User: The target is an N-acetyltransferase from Lachnospiraceae.

Target sequence: MGKISIVPFDMEYLEDYYRGFSQEIVKYQWPDTFDSIDDARAVLQDFMDEMKREETLLFSVVDENGKFVGSVEMHGLSEDCPELGVWILEQQQGKGYAFEALNYVLDLAREKYGKRKFFYEADIRNEGSNKLLGKLSGNYEITRLETEELVTDSGKELKLRGNILEARHE

Starting binder sequence: RFGGFLSPRQFKRRLAAIRRAAAERGFRVREPSPGALESKTEPAASDLRLLDRVLEEHGPREFETIEALVEFLDEHRSPEDYRR

Computed backbone of the complex, before any changes:
Amino acid sequence: MGKISIVPFDMEYLEDYYRGFSQEIVKYQWPDTFDSIDDARAVLQDFMDEMKREETLLFSVVDENGKFVGSVEMHGLSEDCPELGVWILEQQQGKGYAFEALNYVLDLAREKYGKRKFFYEADIRNEGSNKLLGKLSGNYEITRLETEELVTDSGKELKLRGNILEARHE
Amino acid sequence: RFGGFLSPRQFKRRLAAIRRAAAERGFRVREPSPGALESKTEPAASDLRLLDRVLEEHGPREFETIEALVEFLDEHRSPEDYRR
């Protein structure tokens, strides 16, 4: 149900991904914005190659008209506790899309790949992520880890808290 | 440059894979691996192409740290490494 579809990333979405992954989107996340579309292409190509090897899930969130509205990702799929990533275009936030997208890849990881634990990291100041974790706690037991203070290559200061999500229901 | 666009866990995973692939090709890093960080992830195809090209152009080399190896690879990275 819903106004979105979750589809595998394809390079037709490269420009949208590059432009949408803005300074505001990454403000409280580890990755910095891309310096150029060529840098974005390189990173996304590596992720696509990883997806072919079933090491990464890289999905685009698209609306009913096929327009890109965000990305949902899972990295380290061969490990016991793969890492989640999600972001929604600034103008498309607040519509429940991130929660729906995360559940899609979480269900896929549980059902196809047998994963039961997941890592989600966000800056403690990221209110959207805190609300998202609250919604996920309905189906996942969440263990909060210690907050780490980090500085990115661009000088961005972060207060990252890791969270372990463990599936409650089968 | 490798780490600028990756999360800390993604970066560590990629470094472990690069370190293994580099060792297989005769590169040496004197700094001990900090524990058995067991990433079973295969190296990115672009990293493998870069390592093979650098090995062919410069031969196997020794580095004090994994950071030094990565900096050397970054200096030699090329768009050609992503083609295929």

All structures and binding effects discussed here are computed, not measured.

My claim is that the binder's R14→K variant binds better than the starting design. Agree or disagree?

Advisor: Disagree; predicted binding is about equal. R14, in the binder's first helix, forms a salt bridge with target D46, and lysine keeps both the positive charge and the bridge. The starting design remains the running best.

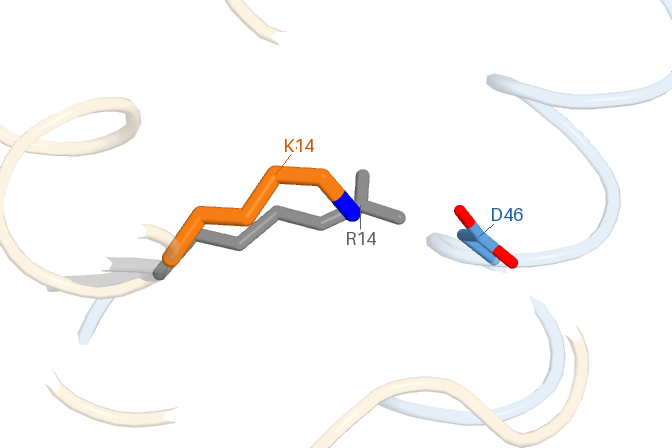
R14→K beside target D46, with the old side chain gray, the new one orange and target residues blue. Each close-up shows one of several predicted models, with close polar atoms joined by dashes; the text goes by what most predictions agree on, which may be fewer bonds.

User: Classify the combined effect of S7→A, R9→I and Y82→F on affinity: enhancing, neutral or detrimental?

Advisor: Detrimental, by prediction, so none is kept. Beforehand, binder S7 hydrogen-bonds to target E83, binder R9 bonds to the target's C81 backbone while lying against E83 and F119, and binder Y82 rests on target A42. The variant cannot be placed reliably on the target, and no single mutation can be blamed.

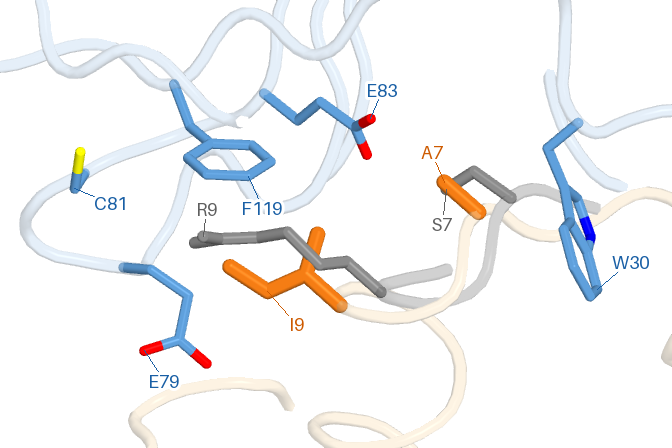
R9→I and S7→A with target W30, E79, C81, E83 and F119.

User: Suppose E42→R is introduced. What happens to binding?

Advisor: Little change is expected, and E42 stays. This binder loop glutamate forms a salt bridge and a backbone hydrogen bond with target R53. Arginine gives those up and brings like charges together, but lies against target R53 and E55, which may compensate.

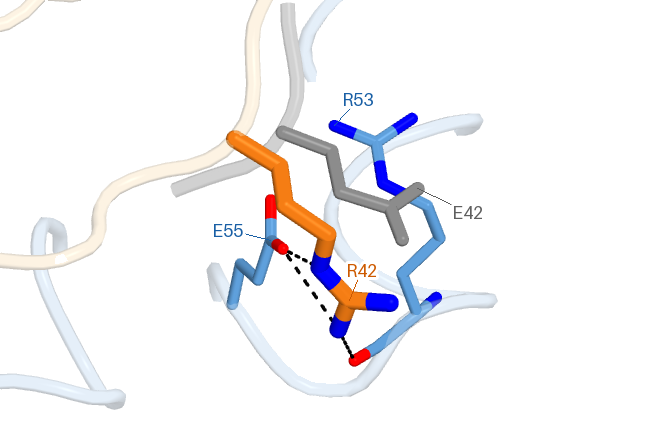
E42→R with target R53 and E55.

User: Predict how R9→Q affects complex formation.

Advisor: Complex formation is predicted to be disfavoured, so the binder keeps R9 in its first helix. With glutamine there is no dependable bound arrangement to inspect. Arginine's length and charge probably suit the site formed by target C81, F119 and acidic E83 better than a shorter, neutral side chain does.

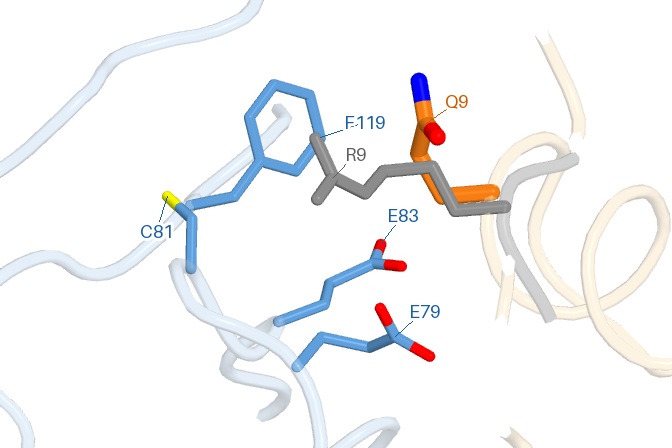
R9→Q with target E79, C81, E83 and F119.

User: I claim S39→K improves on the running best. Do you agree?

Advisor: No, modelled binding is about the same, and S39 stays. This binder loop serine only grazes target E79, and lysine merely brushes target S78, so the added charge finds no steady partner.

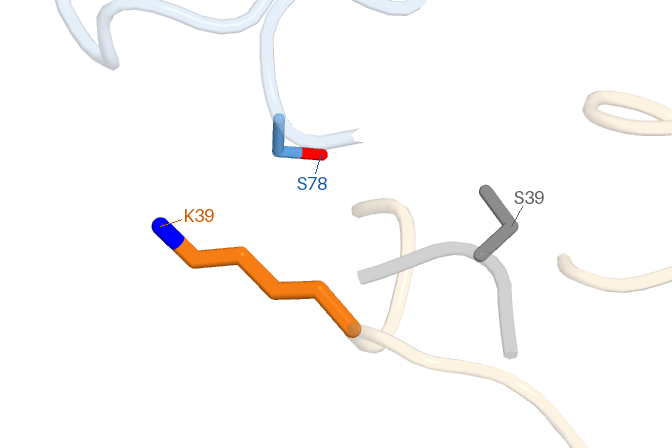
S39→K near target S78, with the old binder laid onto the new pose.

User: Is Y82→L enhancing, neutral or detrimental?

Advisor: Neutral for predicted affinity, so the running best is unchanged. Tyrosine and leucine both rest on target A42 from the binder's C-terminal loop. An aliphatic side chain seems able to cover that small nonpolar spot about as well as a ring.

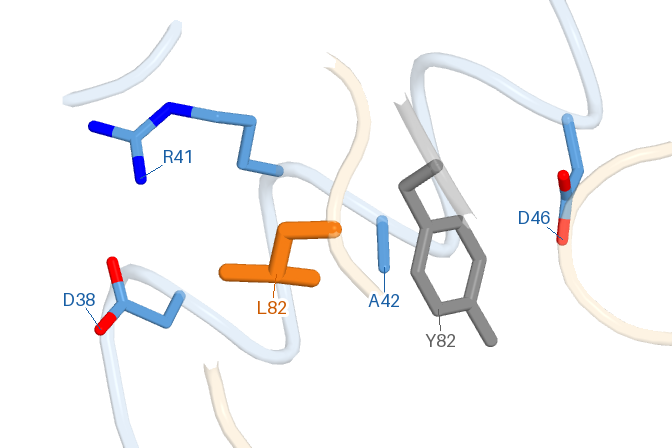
Y82→L with target D38, R41, A42 and D46.

User: What would happen to binding with R13→H?

Advisor: It is predicted to improve, and this variant becomes the running best. In the binder's first helix, R13 lies against target H75 and G76 and forms a salt bridge with E79; histidine simply rests against E79.

Meanwhile, binder K40 gains backbone hydrogen bonds to target S78 and E79, plus packing on S78. Binder G4 and Q10 lose their hydrogen bonds to target D32 and H75, respectively, and binder E42 stops leaning on target R53. The smaller histidine may let the K40 loop settle closer, outweighing those losses.

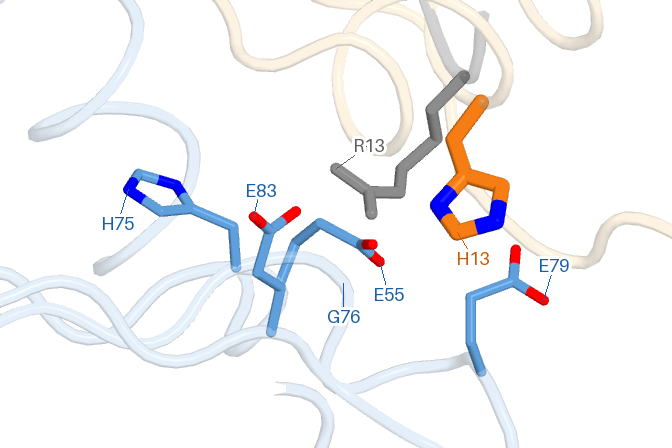
R13→H with target E55, H75, G76, E79 and E83.

User: What do you predict for complex formation with F5→L?

Advisor: It is predicted to be disfavoured, so F5 stays. Both side chains reach from the binder's N-terminal loop to target F34 and V43, and the variant even adds backbone hydrogen bonds from binder G3 to target W30 and binder G4 to target D32. The contacts don't explain the decline, though an aromatic ring may fit this patch better.

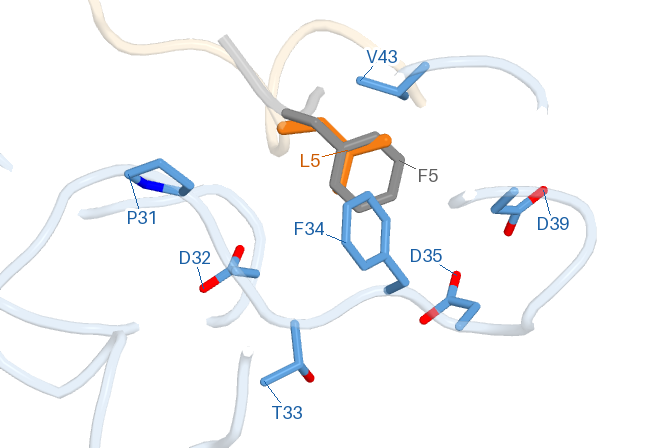
F5→L with target P31 through D35, D39 and V43.

User: Claim: the E38→Q variant binds better than the running best. Agree or disagree?

Advisor: Disagree; computed binding is about equal, and the mutation is dropped. Binder loop residue E38 only skims target E79, and glutamine makes no lasting contact. Removing a charge this peripheral appears to matter little.

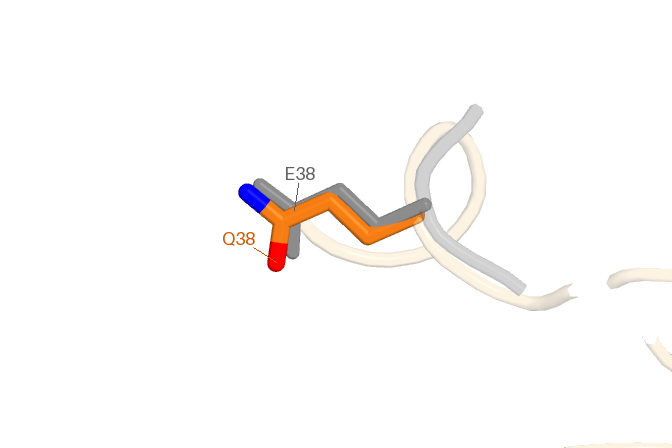
E38→Q, with no target residue close enough to be drawn.

User: How would you classify H13→R, K40→Y and R77→F together?

Advisor: Strongly detrimental to predicted affinity, so all are discarded. In the running best, binder H13 rests on target E79, while binder K40 makes backbone hydrogen bonds to target S78 and E79 and a salt bridge with D80. Binder R77 has no steady partner on the target.

The variant has no trustworthy bound structure. Undoing the helpful histidine and removing a positive charge beside an acidic loop are plausible causes, but their effects are not separated.

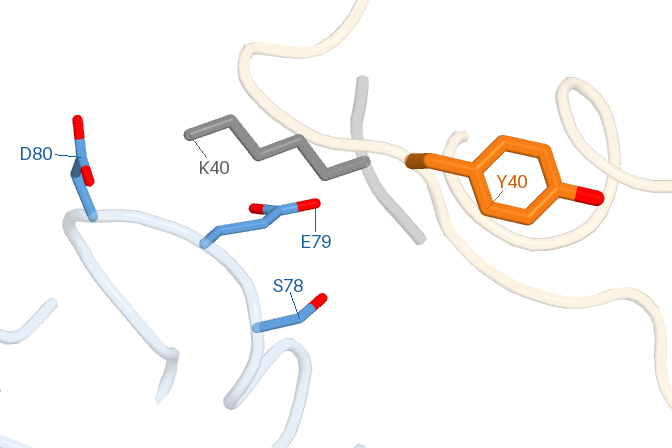
K40→Y with target S78, E79 and D80.

User: Suppose Y82→F is made on its own. How does binding respond?

Advisor: It is expected to weaken, so Y82 stays. In the running best, this binder tyrosine touches both target A42 and D46, whereas phenylalanine touches only A42. The hydroxyl may supply the reach to D46. Leucine's neutral result comes from the starting design, where there is no such contact to lose.

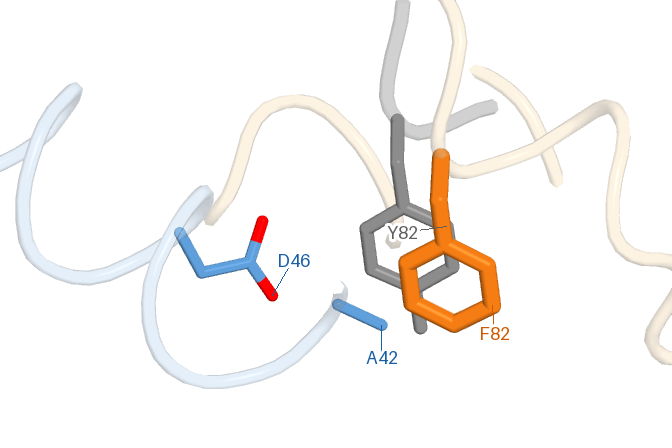
Y82→F with target A42 and D46.

User: Predict the outcome of S39→A for the complex.

Advisor: The complex is predicted to be less favoured, and serine is retained. Binder S39 now hydrogen-bonds to target E79, while alanine, lacking the hydroxyl, hardly reaches it. That bond is absent from the starting design, which may be why lysine is tolerated there. A position's value can shift as its surroundings change.

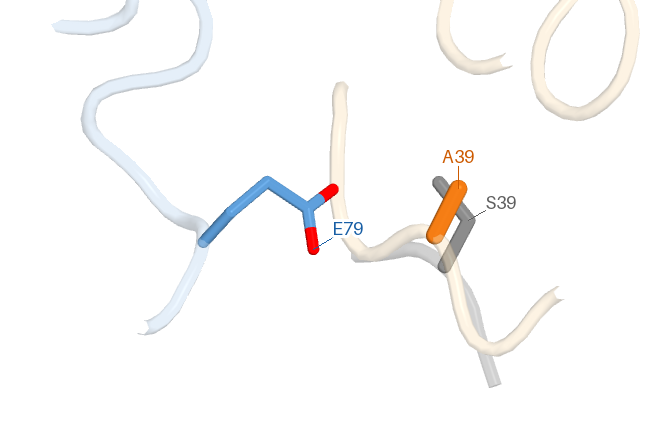
S39→A with target E79.

User: I claim P8→L makes a better binder than the running best. Agree?

Advisor: Disagree; it is predicted to bind worse, so P8 stays. Either residue sits against target W30 at the start of the binder's first helix. With leucine, binder F5 gains contact with target T33, but binder L6 loses its backbone hydrogen bond to target W30, and binder E42 nears the like-charged target E55. Proline's rigidity may hold the neighbouring backbone in position.

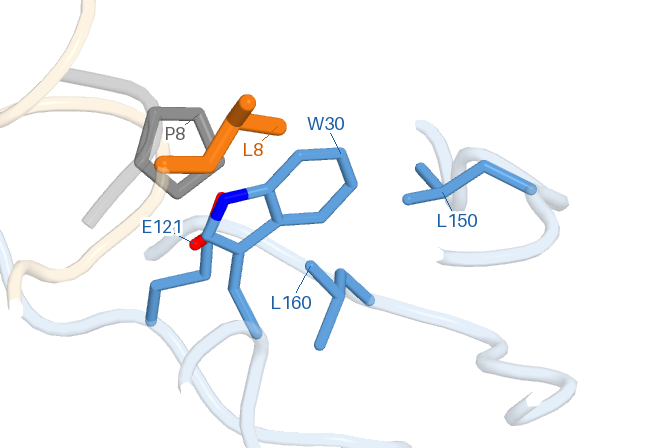
P8→L with target W30, E121, L150 and L160.

User: Classify F5→Y, T41→Q and L69→F together: enhancing, neutral or detrimental?

Advisor: Enhancing, by prediction, and all three enter the running best. Binder Y5 keeps the ring against target F34 and V43, adds packing on T33 and D39, and hydrogen-bonds to D39 and the D35 backbone. At binder loop position 41, glutamine trades threonine's hydrogen bonds with target S78 and E79 for a bond to E50 and contact with E55. Position 69, in the binder's third helix, makes no steady target contact either way.

Elsewhere, binder Q10 regains its bond to target H75, and binder E42 engages target R53 and E55. Binder K40 and P43 lose backbone bonds to target S78 and R53, respectively. Tyrosine seems suited to a nonpolar patch with a polar rim, but no mutation can take sole credit.

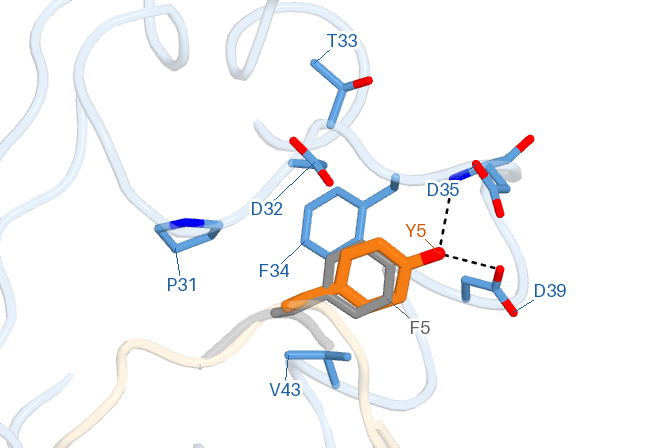
F5→Y with target P31 through D35, D39 and V43.

User: If G3→Y is introduced, what happens to binding?

Advisor: It is predicted to improve greatly, making this the running best. Neither residue at this binder loop position holds a steady target contact. Instead, binder F2 gains packing on target A42 and binder G4 a backbone hydrogen bond to target W30, while binder Y5 leaves target T33. Replacing a flexible glycine may favour a loop shape that presents its neighbours better.

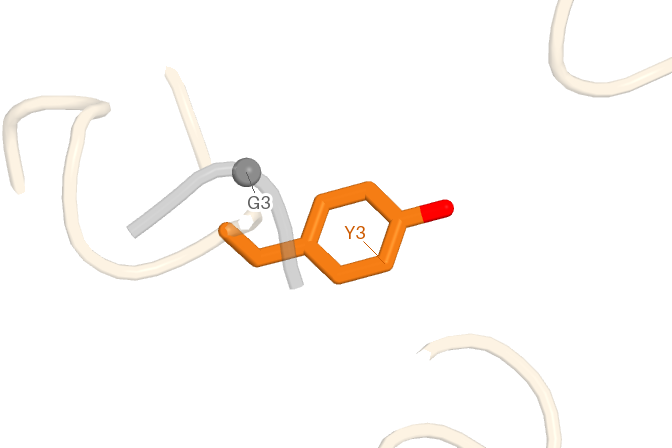
G3→Y, with no target residue near enough to be drawn.

User: Predict the effect of F2→Y, P43→A and Y82→H on complex formation.

Advisor: It is predicted to be strongly disfavoured, so none is adopted. Beforehand, binder F2 covers target A42 and V43, binder Y82 also meets A42, and binder P43 just brushes target R53. No reliable placement emerges for the variant. More polar rings around target A42, or a looser binder loop without proline, could each contribute.

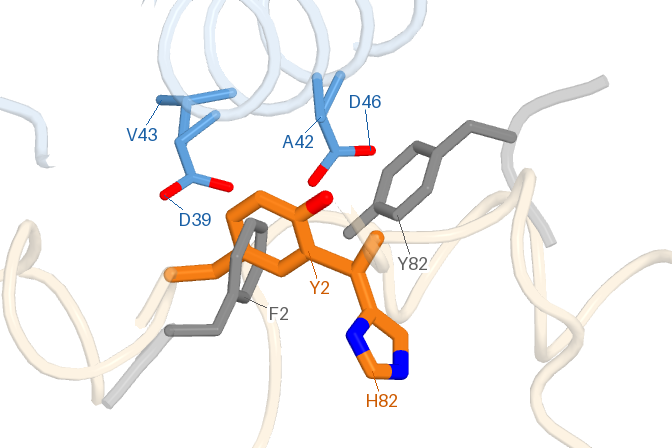
F2→Y and Y82→H with target D39, A42, V43 and D46.

User: Which design is best overall, and what does this target want from a binder?

Advisor: The best carries G3→Y, F5→Y, R13→H, T41→Q and L69→F. It is predicted to bind far better than the starting design, with a confidently modelled interface.

Final binder sequence: RFYGYLSPRQFKHRLAAIRRAAAERGFRVREPSPGALESKQEPAASDLRLLDRVLEEHGPREFETIEAFVEFLDEHRSPEDYRR

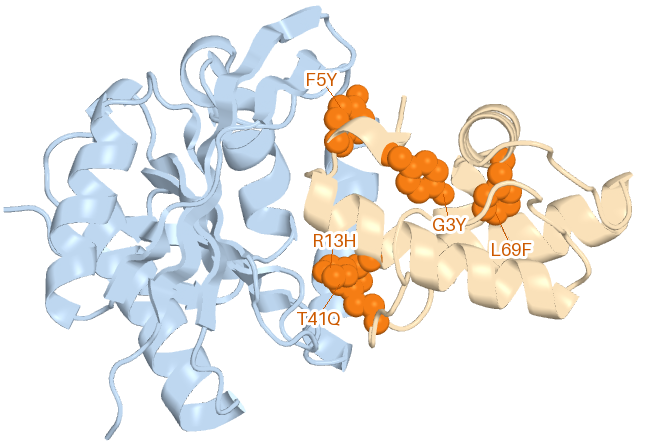
The whole final complex, with the target pale blue, the binder pale orange and side chains that differ from the start as orange spheres.

The predictions favour an aromatic N-terminal binder loop, with F2 on target A42 and V43, Y5 on target F34, V43 and D39, and tyrosine over glycine at position 3, apparently for shape. Target W30 takes backbone hydrogen bonds from binder G4 and L6 and packing from binder P8.

Along the target's largely polar stretch from H75 to E83, they favour a binder with hydrogen-bonding S7, Q10 and S39, a long, positive R9, a compact H13, and K40 paired with target D80. On the target's helix, D46 accepts arginine or lysine at binder position 14, and A42 sits against binder Y82.

They argue against leucine at binder positions 5 and 8, glutamine at 9, and removing the hydroxyls of S39 or Y82 once H13 is present. The charge changes tried at binder positions 38, 39 and 42 bring no predicted gain.